Scientist: The target is an Nlp family transcriptional regulator from Hyphomicrobiales, or possibly one domain of it. Its sequence is: MHEADILAAVRKSDFRFLPAIAQRYGVTDVALRASFKRPQLRAEKAISKALKIPLHILWPERWSPTGERLVRRGRTAKRAA

The binder is an antibody Fv, which starts as: VH: QVQLVQSGAEVKKPGSSVKVSCKASGYNFRYATIEWVRQAPGQGLEWMGIIMPIYGKTDYNQRFKGRVTITADESTSTAYMELSSLRSEDTAVYYCARMYLIADEYESLWGQGTLVTVSS VL: DIVMTQTPLSLSVTPGQPASISCRSSQSLLDLLGGSYLHWYLQKPGQSPQLLIYEVSNRASGVPDRFSGSGSGTDFTLKISRVEAEDVGVYYCMQFKQFPLTFGQGTKLEIK

Co-folded model of the target and the binder:
């Protein structure tokens, strides 16, 4: 999903904004914001849980439909589907 | 509240096609991922394919060699599985299912199954 | 395709006794994070399959703690510490590392 669409989904959720997600799931606001630019495993899981949207839908280049992690933090995206 | 409700049993002749529906309720269908699994009488489970409606993306078990088509209609929150060129060995119960990761937990929700009988 | 092989294919157990089901994959199911891409399903007579254990060892919601899973890579085990009458059905392992998703042949559990 595009960053703007994820942020819109956050605003429409019961959390309404990222700091509430950070507090609820024990991640930093910085990590949540960074997740839109680069792989951030814990922040990605927190957003997925908050929005109830699958990881492979939020980040199809980072997660396979089977839940395989396709990238590691600080690495370029892998070529696999 | 969250449910997958499938269409009723069908009896088909060899060489025909069948289209089974799977209506989702209680969640946002656009962000869903719907999979199809079948089970011949007295046999094991066989994965058929998957659809991700938001991306319009499908993937199929090549065992069916293009005989299976999975589609989705977001306006009715309904997924469809069509199997063509039916043979007697396609007699099975067909399930739609929601089997994917949200955060660190797997969700598993299955439709009630649809018996398709192929007989001459 | 990843072939999943279950043993035994049939199991008859006296109530209160333990049961053990083995599942082997033709390829490693390891993920990048040290887990493995394996689920266990139970199909009770006349019902749709239900998730029993996800990612090797995590019990799905509502699953009693007498069910446990273990293993890694290519070898996996489902254990029932004390079999009860409600546990009858067919148990399937499933790999979800790659498409097509594939199931073991199933293990039918019966009560003696």
């Amino acid at each position: 999903m595009h960053e703007a669409d994820i942020l819109a989904a956050v605003r429409k959720s019961d959390f309404r904004f990222l700091p509430a997600i950070a507090q609820r799931y024990g991640v930093t606001d910085v990590a949540l914001r960074a997740s839109f630019k680069r792989p951030q495993l814990r922040a990605e899981k927190a957003i997925s849980k908050a929005l109830k949207i699958p990881l492979h839908i939020l980040w199809p280049e980072r997660w396979s439909p089977t839940g395989e992690r396709l990238v590691r933090r600080g690495r370029t995206a892998k070529r696999a589907a | 509240q969250v449910q997958l409700v499938q269409s009723g049993a069908e009896v088909k002749k060899p060489g025909s096609s069948v289209k089974v529906s799977c209506k989702a309720s209680g969640y946002n269908f656009r962000y869903a991922t719907i999979e199809w699994v079948r089970q011949a009488p007295g046999q094991g489970l066989e994965w058929m394919g998957i659809i991700m409606p938001i991306y319009g993306k499908t993937d199929y078990n090549q065992r069916f060699k293009g005989r299976v088509t999975i589609t989705a209609d977001e306006s009715t929150s309904t997924a469809y599985m069509e199997l063509s060129s039916l043979r007697s060995e396609d007699t099975a119960v067909y399930y739609c299912a929601r089997m994917y990761l949200i955060a660190d937990e797997y969700e598993s929700l299955w439709g009630q199954g649809t018996l398709v009988t192929v007989s001459s | 395709d990843i072939v999943m092989t279950q043993t035994p294919l049939s199991l008859s157990v006296t109530p209160g006794q333990p049961a053990s089901i083995s599942c082997r994959s033709s390829q490693s199911l390891l993920d990048l994070l040290g887990g493995s891409y394996l689920h266990w399903y139970l199909q009770k007579p006349g019902q749709s399959p239900q998730l029993l254990i996800y990612e090797v060892s995590n019990r799905a919601s509502g699953v009693p703690d007498r069910f446990s899973g273990s293993g890694s890579g290519t070898d996996f085990t489902l254990k029932i510490s004390r079999v009860e009458a409600e546990d009858v059905g067919v148990y399937y392992c499933m790999q979800f590392k790659q498409f097509p998703l594939t199931f073991g042949q199933g293990t039918k559990l019966e009560i003696k």

Where does it sit on the target?

Colleague: The site includes a helical stretch, target L55, H56 and I57, the loop residues K52 to P54 just before it, and a loop running through P65, T66, G67, E68 and R69. VH mostly covers the helical part, while VL faces that later loop. Numbering is sequential along each chain, with no antibody scheme. All structures here are predicted, and the outcomes are computed from them rather than measured.

Scientist: The starting design is our template until a mutation betters it. What does VH A103→Y do in the first round?

Colleague: The modelled interface stays about the same. In CDR-H3, the alanine lies against target K49 and hydrogen-bonds through its backbone to target S48, whereas the tyrosine keeps no consistent contact. The contacts don't explain why that loss costs so little.

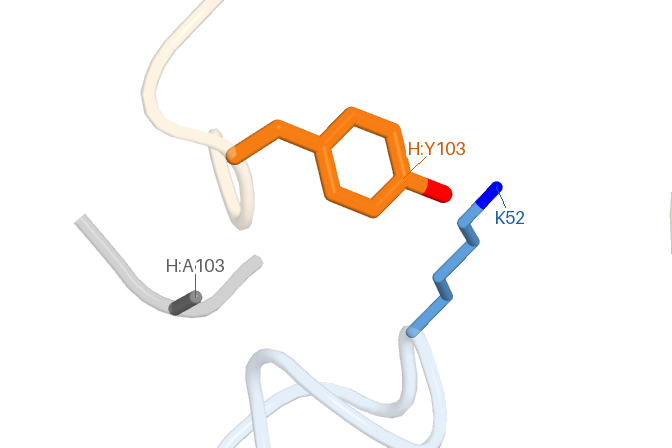
VH A103→Y near target K52, with the old binder laid onto the new pose, the old side chain gray, the new one orange and the target blue. Dashes in these pictures mark polar contacts in a single prediction; the discussion ignores those that don't recur across predictions.

Scientist: What about VL L32→I, in CDR-L1?

Colleague: There is no real change, so the template keeps leucine. Its backbone hydrogen bond to target R72 gives way to isoleucine packing against target R69 and V71, and VH L101 gains a backbone hydrogen bond with target L55. These similar hydrophobic residues seem to offer an even trade.

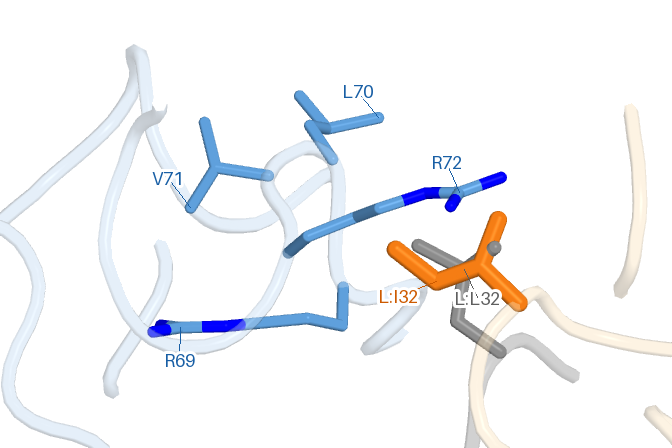
VL L32→I with target R69, L70, V71 and R72.

Scientist: And next door, VL L33→Y?

Colleague: The modelled interface holds level. The leucine has no stable partner in this template, while the tyrosine rests against target R69. An aromatic ring can lie comfortably along an arginine, but here that appears to add little.

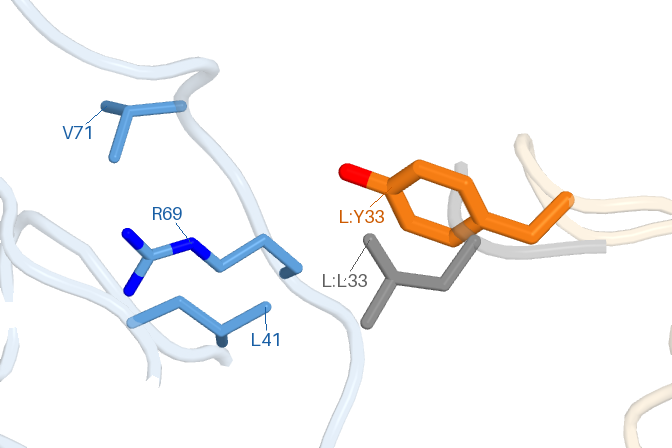
VL L33→Y with target L41, R69 and V71.

Scientist: How does VH Y55→E fare, in CDR-H2?

Colleague: The modelled interface deteriorates. The tyrosine hydrogen-bonds to the backbone of target M1 and I57 and lays its ring against target I57 and P60. With glutamate, the prediction settles on no reliable arrangement, so there are no new contacts to trust. Presumably a carboxylate cannot replace a residue that offers both a nonpolar face and a hydrogen-bond donor.

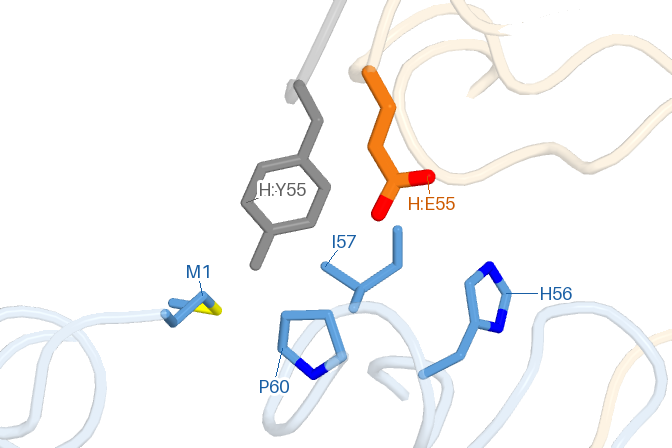
VH Y55→E with target M1, H56, I57 and P60.

Scientist: What happens with VH Y31→D, in CDR-H1?

Colleague: Here too the modelled interface deteriorates. The tyrosine covers a hydrophobic cluster of target M1, I53 and I57, and the aspartate variant cannot be placed with confidence. A short, charged side chain probably suits that cluster poorly, since it gives up water reluctantly and has little surface for packing.

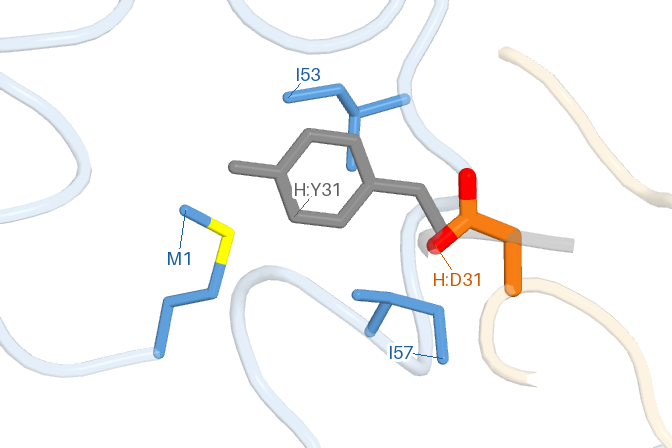
VH Y31→D with target M1, I53 and I57.

Scientist: What does VH A103→L give?

Colleague: Much the same result as the template. Like tyrosine at this position, leucine loses the alanine's contacts with target S48 and K49 and finds no lasting replacement. Both variants suggest that those contacts are dispensable in the starting design. Alanine stays.

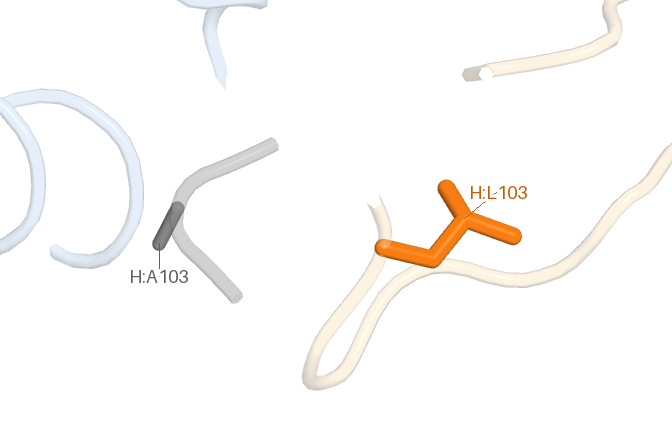
VH A103→L, with the old binder laid onto the new pose.

Scientist: The next round is VL L33→Q. How does it compare?

Colleague: It leaves the modelled interface essentially unchanged. Where leucine has no regular contact, glutamine just grazes target R72. The backbone bond between VH L101 and target L55 appears again, and again brings no clear benefit.

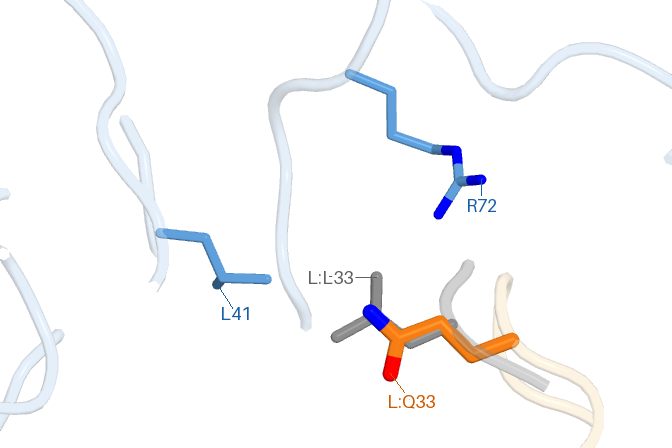
VL L33→Q with target L41 and R72.

Scientist: Further along CDR-L1, what about VL Y37→W?

Colleague: That is neutral as well. The tyrosine sits against target E68, and tryptophan extends the contact to target G67. More aromatic surface apparently does little for this part of the loop, and the starting design remains the template.

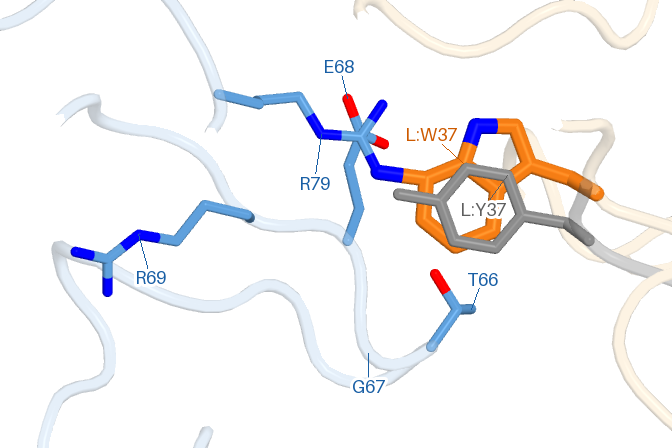
VL Y37→W with target T66, G67, E68 and R69.

Scientist: And VL Y37→K at the same position?

Colleague: The modelled interface improves. In place of a ring against target E68, lysine makes a hydrogen bond to the backbone of target G67. Glycine leaves its backbone accessible, and a flexible side chain ending in a donor is well suited to reach it.

Elsewhere, VL K97 gains a salt bridge with target E68, VL L33 settles against target R69, and VH L101 forms its backbone bond with target L55. Removing the ring may free the target's glutamate to pair with VL K97, so some of the benefit could be indirect. This variant becomes the template.

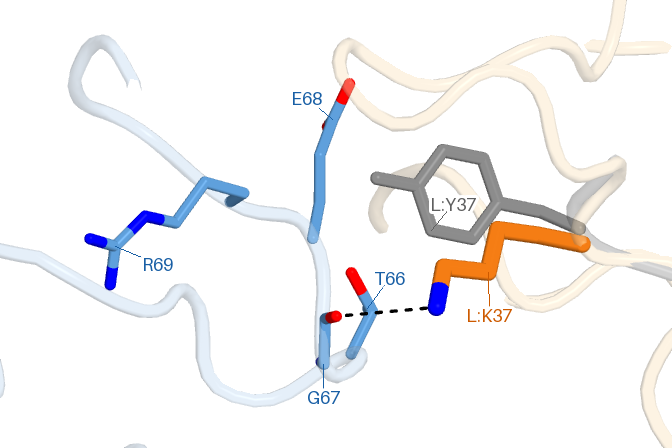
VL Y37→K with target T66, G67, E68 and R69.

Scientist: On that template, what does VH L101→Y do in CDR-H3?

Colleague: It improves the modelled interface and is carried forward. The leucine touches target L55 and G67, while the tyrosine lies against target T66 and G67 and retains the backbone bond with target L55. VH I102 also picks up target I53, although VL F96 loses its backbone hydrogen bond to target T66. The flat ring may fit the loop better than a branched side chain does.

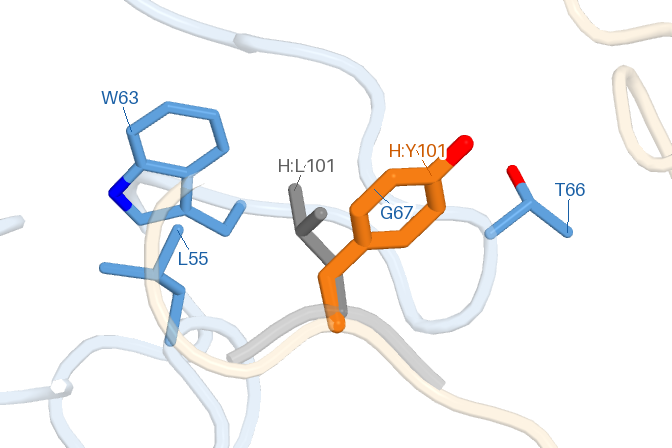
VH L101→Y with target L55, W63, T66 and G67.

Scientist: Back in CDR-H1, how does VH A32→S turn out?

Colleague: With serine, the modelled interface improves, and the template takes it up. The alanine makes no persistent contact and the serine only brushes target I57, so direct contacts hardly explain the gain. A small hydroxyl might help shape the antibody's loop, but that is conjecture.

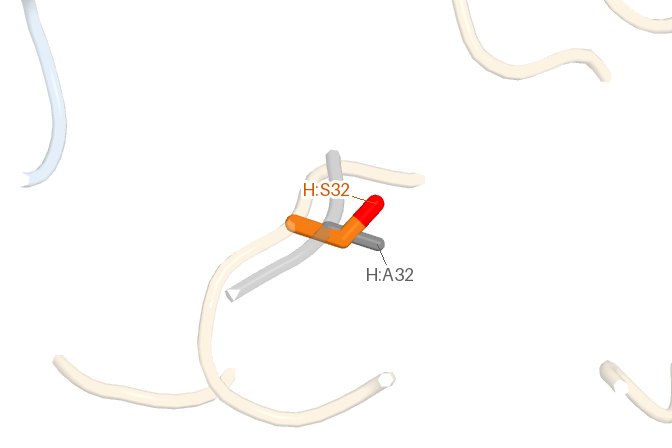
VH A32→S in close-up.

Scientist: What follows from VH S32→F?

Colleague: The modelled interface deteriorates sharply. In place of the serine's glancing touch on target I57, phenylalanine packs against target P54, but VH T33 and VH Y100 both lose their packing on target H56. The bulky ring likely disturbs its neighbours' fit around that histidine. Serine stays.

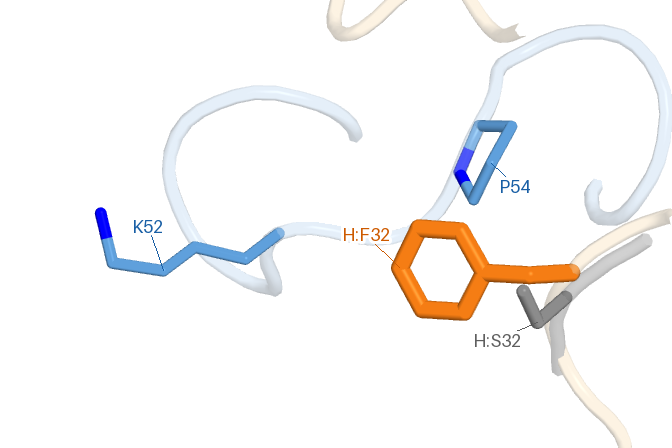
VH S32→F with target K52 and P54.

Scientist: What about VL F96→P, in CDR-L3?

Colleague: In this round the modelled interface deteriorates. Both residues contact target T66, and proline even restores the backbone hydrogen bond to it, so the contacts don't account for the result. Proline may constrain the loop, or the phenyl ring may be supporting nearby antibody residues.

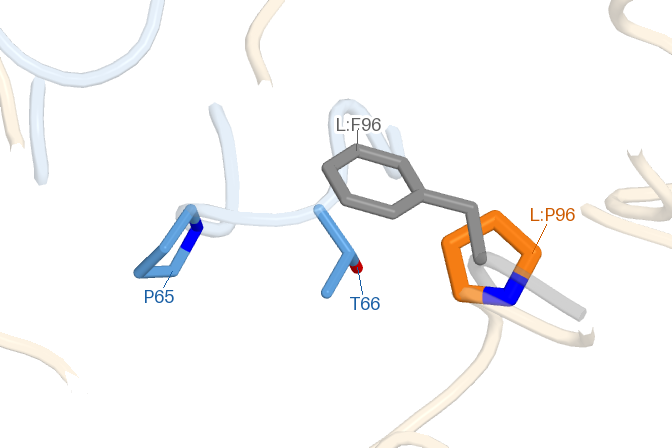
VL F96→P with target P65 and T66.

Scientist: And VH T33→L, in CDR-H1?

Colleague: The modelled interface deteriorates by a large margin. Threonine nestles against target H56, and leucine reaches both that histidine and target P65, but VH Y100 loses its hold on the histidine.

Other changes look helpful: VL L32 meets target R72, VL F96 regains its bond to target T66, and VL D31 packs against target E68 without their negative charges being so close. They evidently don't compensate. As with phenylalanine next door, I suspect extra bulk spoils the arrangement around target H56.

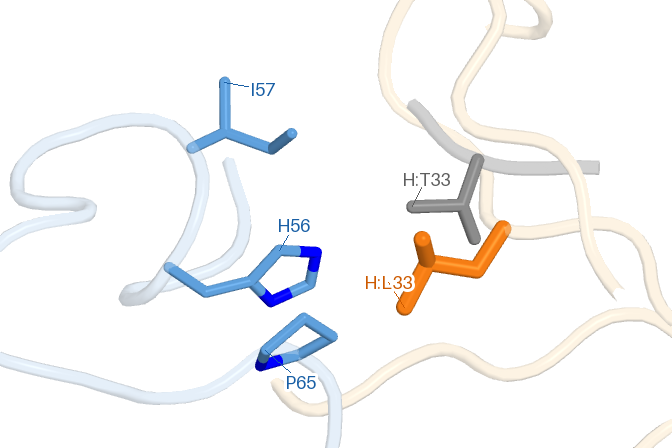
VH T33→L with target H56, I57 and P65.

Scientist: How does VH Y31→G compare with the template?

Colleague: Glycine makes the modelled interface deteriorate. The tyrosine's packing on target M1, I53 and I57 dwindles to faint contact with target I53, P54 and I57. Since both aspartate and uncharged glycine do worse, loss of the ring's surface is the likeliest shared cause.

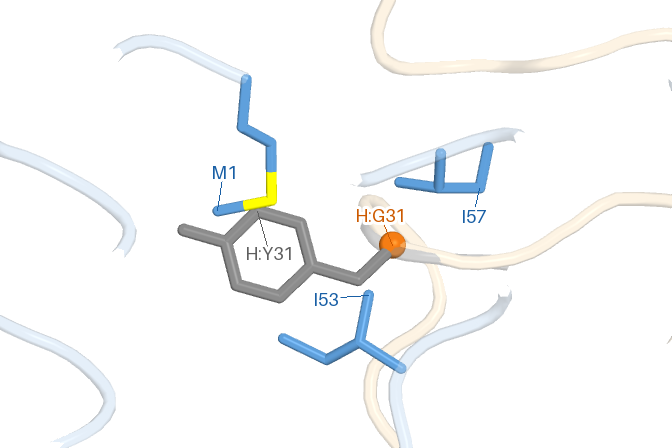
VH Y31→G with target M1, I53 and I57.

Scientist: What does VL L33→D do?

Colleague: The modelled interface is about as good as before, and the template stands. By now the leucine lies against target L41, W63 and R69, and aspartate exchanges that for a salt bridge with target R72. VL D31 no longer crowds the like charge of target E68, but packing is lost between VH T33 and target H56 and between VH M52 and target P65. Gains and losses may cancel.

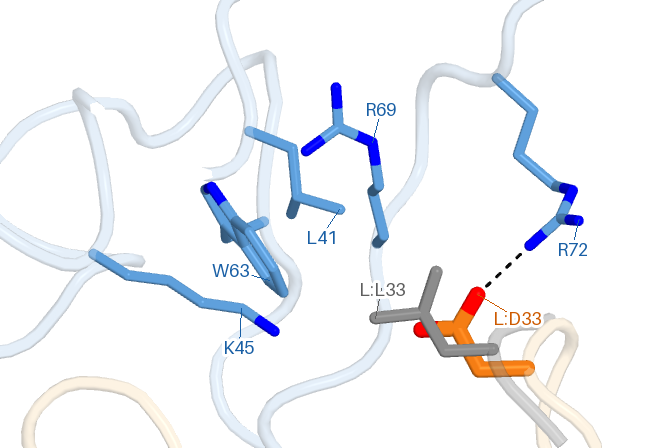
VL L33→D with target L41, K45, W63, R69 and R72.

Scientist: Which design is best overall?

Colleague: The one carrying VH A32→S / VH L101→Y / VL Y37→K. Its modelled interface is far better than that of the start, and is predicted with confidence. Its sequence is: VH: QVQLVQSGAEVKKPGSSVKVSCKASGYNFRYSTIEWVRQAPGQGLEWMGIIMPIYGKTDYNQRFKGRVTITADESTSTAYMELSSLRSEDTAVYYCARMYYIADEYESLWGQGTLVTVSS VL: DIVMTQTPLSLSVTPGQPASISCRSSQSLLDLLGGSKLHWYLQKPGQSPQLLIYEVSNRASGVPDRFSGSGSGTDFTLKISRVEAEDVGVYYCMQFKQFPLTFGQGTKLEIK

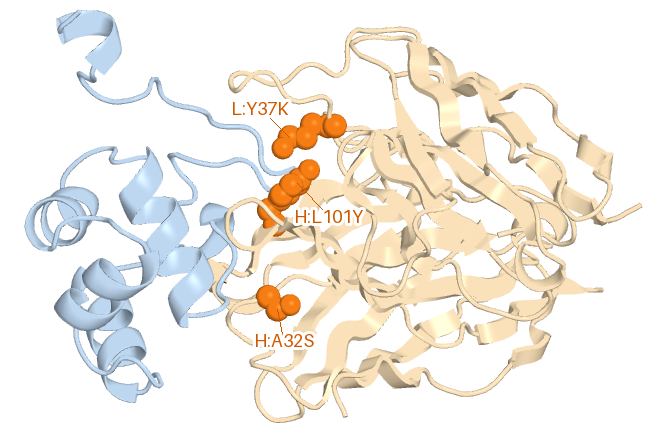
The whole final complex, with the target pale blue, the binder pale orange and the side chains that differ from the start as orange spheres.

Scientist: So what does this target want from a binder?

Colleague: The predictions favor aromatic cover for the hydrophobic patch around target M1 and I57, supplied by VH Y31 and VH Y55, with the latter also bonding to the target's backbone. They favor small polar residues at VH 32 and 33, which seem to let VH Y100 stay against target H56.

Along the target's loop from T66 to E68, they prefer tyrosine at VH 101, phenylalanine over proline at VL 96, and lysine at VL 37 to reach the backbone, with VL K97 pairing with the glutamate. VH D104 adds a salt bridge to target K45, though no mutation tests it. VH 103, VL 32 and VL 33 tolerate the substitutions tried.

For predicted binding, avoid trading the tyrosines at VH 31 and 55 for acids, stripping VH 31 to glycine, or adding bulk at VH 32 and 33, even when that bulk makes new contacts.